An aspartate in an exposed loop marked the site where a nanobody met its target, a DUF306 domain-containing protein from Croceibacter. Other acidic residues lay in the surrounding loops and along a helical stretch. Every structure and every statement about binding here was predicted by computation, not measured.

Target sequence: MKAILKISLILTIFCLYSCAETQQVLETTGRVQLDGTYTITTLNGDSVNGMTINFSGITKRVSGNGGCNQYFADYTLNNLTLSIGDIGATKKACPNLDNETELFEALANVGSYNSVGKSLTLYSKDNNDVLIEATEN

Starting nanobody: QVQLVESGGGLVQAGDSLRLSCAASGRTDSLKRMGWFRQAPGKERERVASISVRGGGTDYADSVKGRFTISRDNAKRTLYLQMNTLKPEDTAVYYCAAKKYASWSYWGQGTQVTVSS

Modelled complex:
Amino acid sequence: MKAILKISLILTIFCLYSCAETQQVLETTGRVQLDGTYTITTLNGDSVNGMTINFSGITKRVSGNGGCNQYFADYTLNNLTLSIGDIGATKKACPNLDNETELFEALANVGSYNSVGKSLTLYSKDNNDVLIEATEN
Amino acid sequence: QVQLVESGGGLVQAGDSLRLSCAASGRTDSLKRMGWFRQAPGKERERVASISVRGGGTDYADSVKGRFTISRDNAKRTLYLQMNTLKPEDTAVYYCAAKKYASWSYWGQGTQVTVSS
């Protein structure tokens, strides 16, 4: 009888933890505000080509092509406050690396976003100026 | 945080050349692009030319292509506009401008260029 009670208590605790983690996952999934693949159309107000940005709302990863290299980072999002972490990238040599470097610098300065229809705009954290404009694929 | 001061404007005859200068001071290390704008009396301000600080890429209005040349001396933090084959329609106040991101946020006071026929 004492061993059966101890086993039952342990099973009840596991069930409670599993339910709590299931609820946390569902709540996190239900709070996805930024998800999708976008073609970047402007960088610091200038037209650009060959740049993409993809947000995973589930994994909180951002990734894309910078015009030459593939890049990735983690991001955090609280309401409209967006922060992009350290950027990792492949290390190919290309003629347009200055544009790619400018993109990575812009991503490091992102502080907020606005998403309306297919349009995504990323704003600087220091003065709310436009850094990146993009269109959902 | 950034100050821009133009010089080199004046009165010239059609066909003449002028070189405008813009001295930049203050916290210029974050600037991404510099440019020249102009405003004729009764007209809206228009971009004449711009240059990327990092890569040196240039852009020109169609009305000045082949006649005007923008350049920058990084060591002196000075922007130039070489204006050749000037026309009376080039008469305007010329402004130096700079931007950190999308908005042209820093402006000089302007220098008058007058081209007589």

Residues are numbered sequentially along each chain, not by an antibody scheme. The loop aspartate, target D129, faced the nanobody's CDR3. Every replacement was made in the nanobody, and each variant was compared with the reference, the best design up to that point.

The first variant carried A102G in CDR3. The alanine rested against target V130, and its backbone hydrogen-bonded to D129 and to the backbone of V130. The predicted effect was strongly negative, and no binding position could be assigned reliably. Glycine lacks the methyl group and loosens the chain, which may have unsettled the backbone pairing.

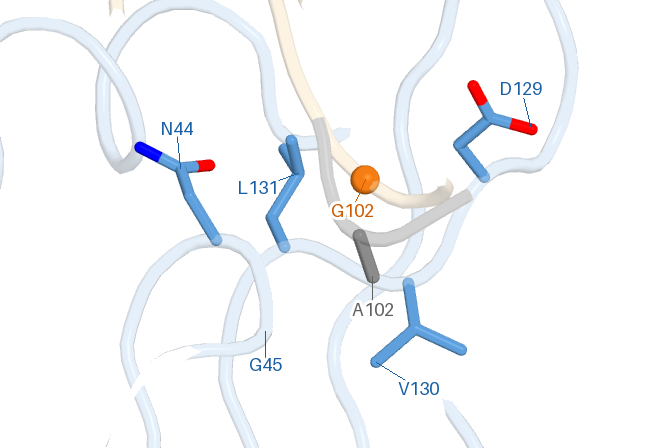
A102G near target N44, G45, D129, V130 and L131, with the old side chain gray, the new one orange and target residues blue. Dashes in these pictures mark polar contacts in a single prediction; the discussion ignores those that don't recur across predictions.

K32V and A102S were tested together, altering the CDR1 lysine that formed a salt bridge with target E105 and the alanine beside V130. This variant was expected to be a weaker binder. Its placement was uncertain, and either the missing charge or the added hydroxyl could have been responsible.

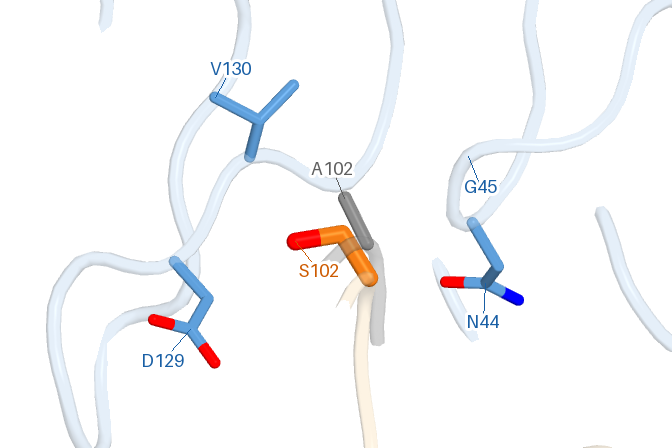
A102S with target N44, G45, D129 and V130.

A102M put a long, flexible side chain where alanine had touched V130. By the model, the variant was much less likely to bind. No dependable complex emerged; with the backbone so close to the target, methionine may have been hard to accommodate.

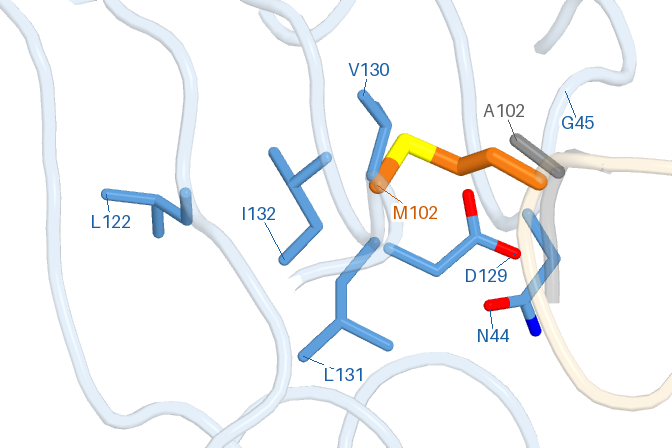
A102M laid onto the reference pose, near target L122, V130, L131 and I132.

Another variant combined K100D with A102F. In CDR3, K100 had formed a salt bridge with target D126, while A102 paired with D129 and V130. The predicted effect was large and negative, and the arrangement of the chains was unresolved. Charge repulsion from D126 and crowding by the aromatic ring were both plausible causes.

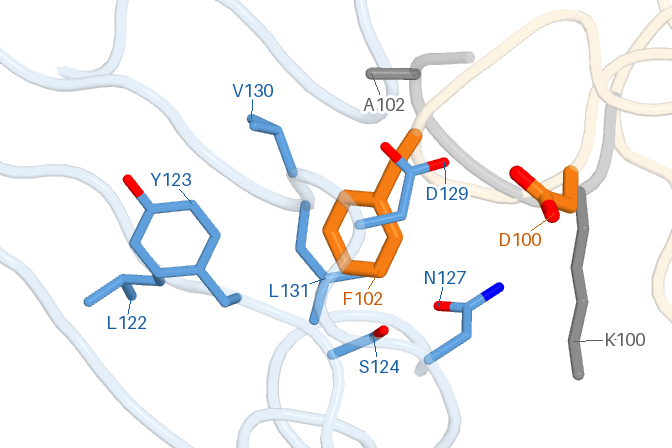
K100D and A102F laid onto the reference pose, near target S124, N127, D129, V130 and L131.

S103R replaced a CDR3 serine that hydrogen-bonded to target D129 through both backbone and side chain. A far weaker binder was expected, and the model found no convincing fit. Arginine can pair with aspartate, but it was probably too long to reproduce the close bond of a hydroxyl.

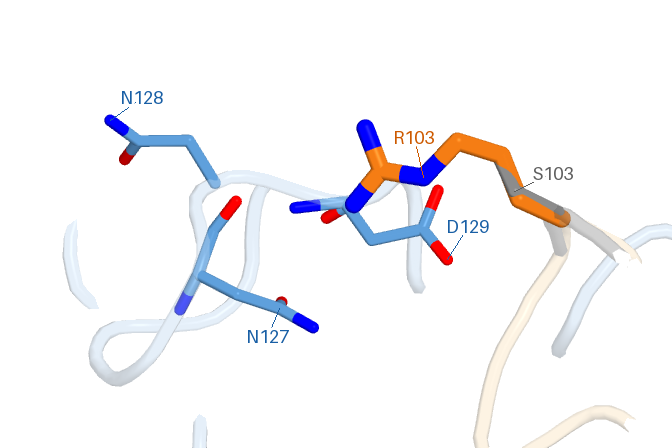
S103R laid onto the reference pose, beside target N127, N128 and D129.

With A102R, the methyl group against target V130 gave way to a long cationic side chain. Binding became much less likely, by the model, and the interface was poorly defined. Although the site was acidic overall, this spot lay against a hydrophobic residue and apparently suited neither the charge nor the bulk.

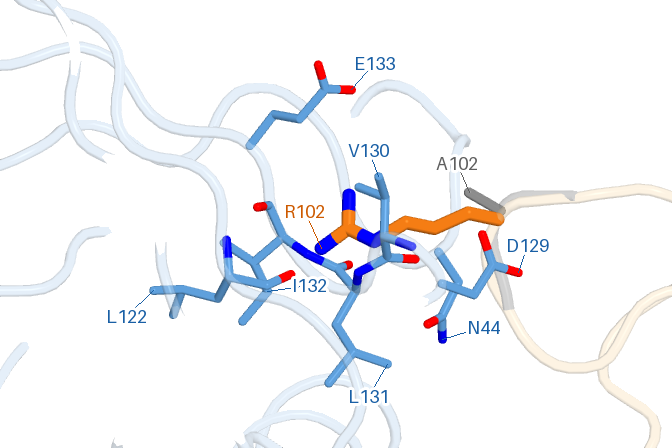
A102R laid onto the reference pose, near target L122, V130, I132 and E133.

A102S was then examined alone, adding just a hydroxyl to the side chain that touched V130. The predicted effect was strongly negative, with no trustworthy bound structure. Small size was evidently not enough, perhaps because the hydroxyl gave up water without finding a partner. The earlier pairing with K32V had fared less badly, suggesting that valine had offset some of the loss.

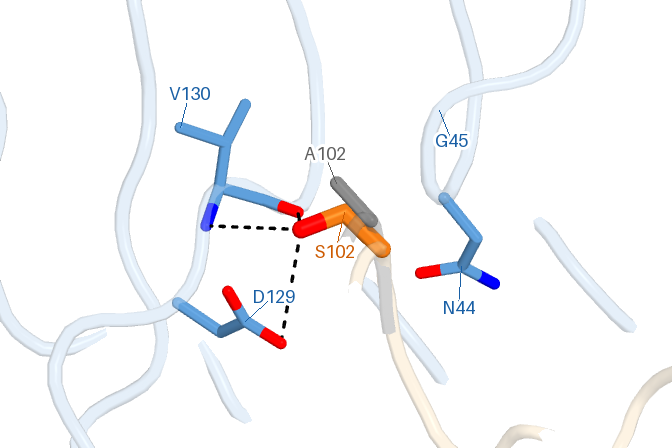
A102S beside target N44, G45, D129 and V130.

Y101D replaced the CDR3 tyrosine that lay against target S124, D126, N127, D129 and L131 and hydrogen-bonded to D126. This variant was expected to be a much weaker binder, and it could not be positioned with confidence. It probably suffered both from losing the broad ring and from bringing a carboxylate near the target's aspartates.

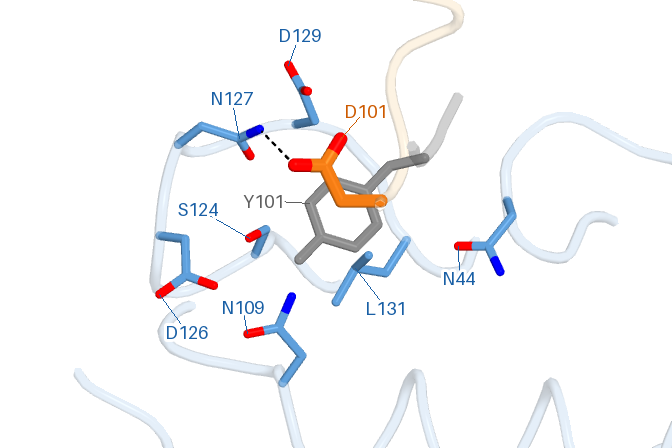
Y101D among target S124, D126, N127, D129 and L131.

K99D and S103D came as a pair. In CDR3, K99 had made a salt bridge with target D46 and a hydrogen bond to the backbone of N44, while S103 bonded to D129. The model made binding far less likely and left the complex undetermined. Each replacement exchanged a hydrogen-bond donor for a negative charge near an aspartate, so either could have caused repulsion.

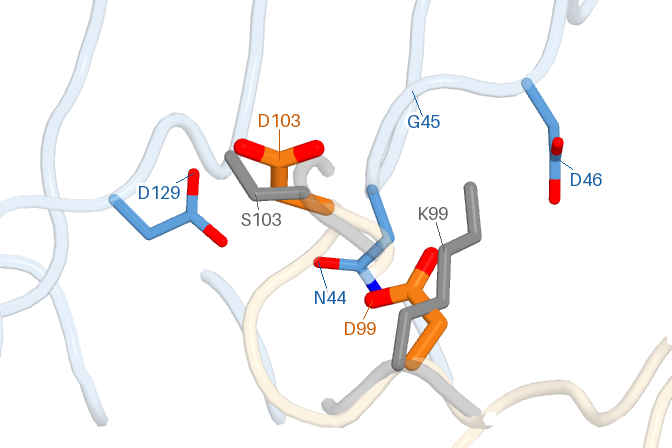
K99D and S103D laid onto the reference pose, with target N44, G45, D46 and D129.

In CDR2, R54G removed an arginine that leaned on target D98 and formed a salt bridge with E105. The predicted effect was negative. No firm placement remained, consistent with the arginine having helped to hold the nanobody against the acidic helical stretch.

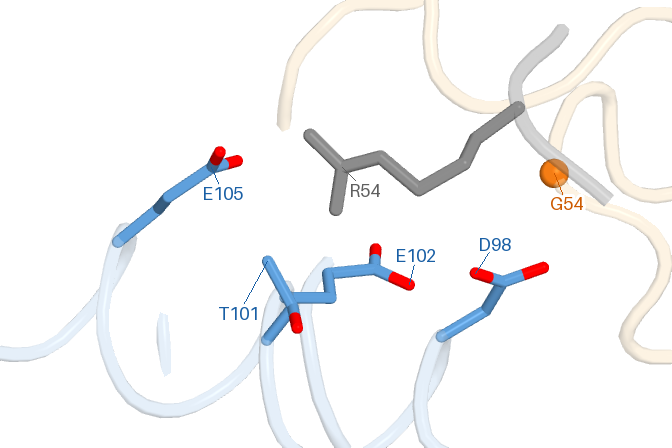
R54G facing target D98, T101, E102 and E105.

K32T with Y101P changed the lysine paired with target E105 and the tyrosine spread over the D126 loop. The expectation was a much weaker binder, whose orientation was unclear. Proline lacks the aromatic ring and restricts the backbone, a plausible cause, although the threonine's share could not be separated.

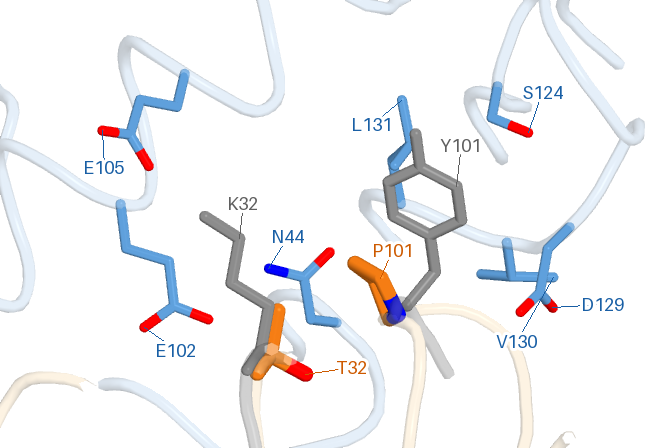
K32T and Y101P laid onto the reference pose, near target E102, E105, S124, D129 and L131.

Y101N substituted a small neutral amide for the ring that touched target L131 and bonded to D126. By the model, this variant was far less likely to bind, and it had no well-defined interface. Since asparagine brought no charge, the result suggested that the tyrosine's surface and reach mattered in themselves.

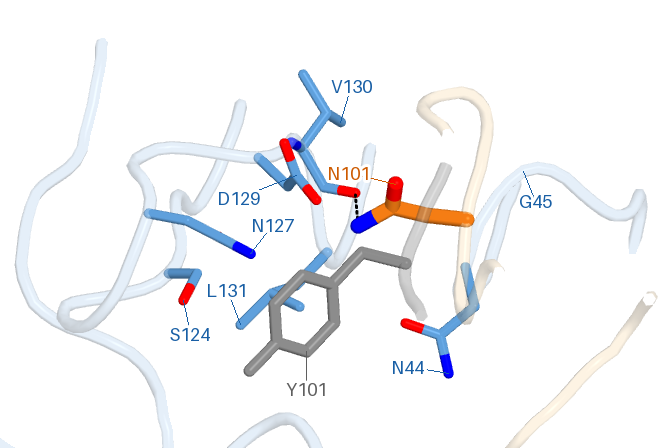
Y101N with target S124, N127, D129, V130 and L131.

S52K was combined with S103T. In CDR2, S52 had made no lasting contact with the target, whereas S103 hydrogen-bonded to D129. The variant was expected to be a much stronger binder and became the reference, carrying both replacements forward. K52 formed a salt bridge with target E102 and a hydrogen bond to target N99, and T103 preserved the bonds to D129. The new charge pair offered a likely explanation, but threonine might also have steadied CDR3, and neither replacement was tested alone.

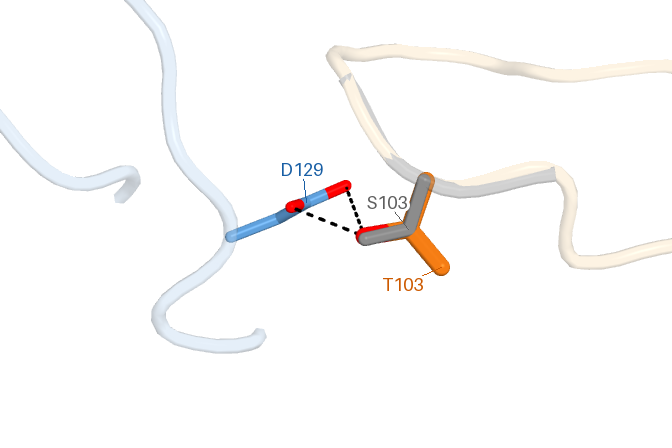
S103T beside target D129.

On this background, K32S and A102H were introduced. Nanobody K32 now touched target E102 as well as pairing with E105, and A102 still lay against V130. The predicted effect was strongly negative, and the model could not settle on a complex. A bulky, polar ring at position 102 may have been a poor fit, though the serine could also have contributed.

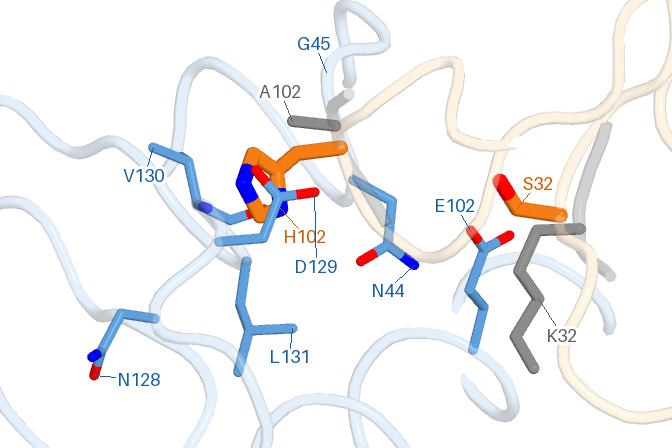
K32S and A102H laid onto the reference pose, near target N44, E102, D129 and V130.

K32V was tested singly, replacing the lysine that contacted target E102 and E105. This variant was more likely to bind, by the model, and became the reference. V32 nestled against target N44 and E102. Nanobody R54 gained contact with target T101, while K52 lost its hydrogen bond to target N99. With K52 and R54 already serving the glutamates, compact packing at position 32 was perhaps worth more than another charge.

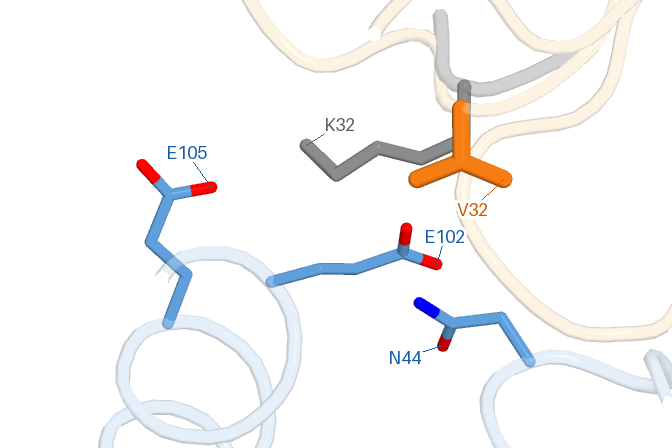
K32V with target N44, E102 and E105.

K99A and A102L together replaced the lysine bound to target N44 and D46 and the alanine paired with D129 and V130. A far weaker binder was expected, so the reference stood. A99 made no persistent contact, although nanobody R33 gained a hydrogen bond to the N44 backbone. L102 still touched V130 and bonded to D129, but the backbone pairing with V130 was gone. Leucine could thus be accommodated, apparently at some cost to alignment; either that or the lost salt bridge could have explained the decline.

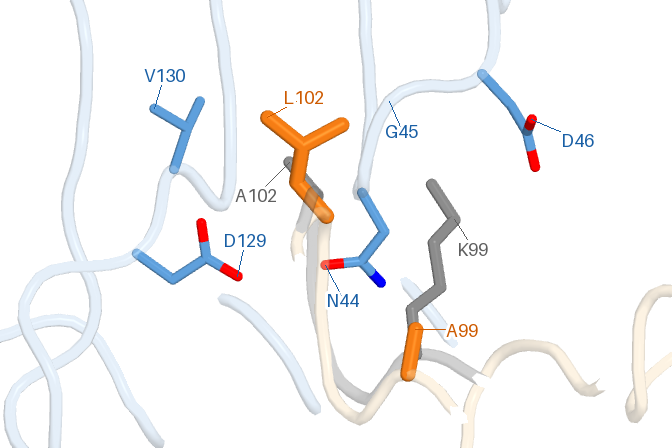
K99A and A102L with target N44, G45, D46, D129 and V130.

The best design overall carried K32V, S52K and S103T, and was expected to be a much stronger binder than the starting nanobody.

Final nanobody: QVQLVESGGGLVQAGDSLRLSCAASGRTDSLVRMGWFRQAPGKERERVASIKVRGGGTDYADSVKGRFTISRDNAKRTLYLQMNTLKPEDTAVYYCAAKKYATWSYWGQGTQVTVSS

Its interface was predicted with confidence. In this complex, nanobody R33 and K52 also formed salt bridges with target D46, and Y101 extended to target N109.

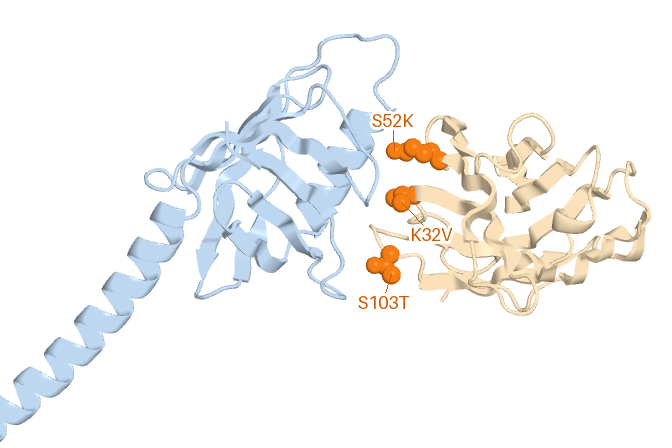
The whole final complex, with the target pale blue, the nanobody pale orange and side chains that differ from the start as orange spheres.

The predictions favored a binder with a closely fitted CDR3: a broad aromatic tyrosine at 101, a small nonpolar alanine at 102 whose backbone paired with target V130, and a short hydroxyl side chain at 103 for target D129. Around this core they favored positive charges facing the target's acids, with K99 at D46, K100 at D126, K52 at E102 and R54 at E105, although only R54 was tested in isolation. At position 32, compact valine was preferred to lysine. The changes to avoid were aspartates facing the acidic loops, loss of the Y101 ring or the R54 side chain, arginine at 103, and any of the smaller, larger or more polar residues tried at 102.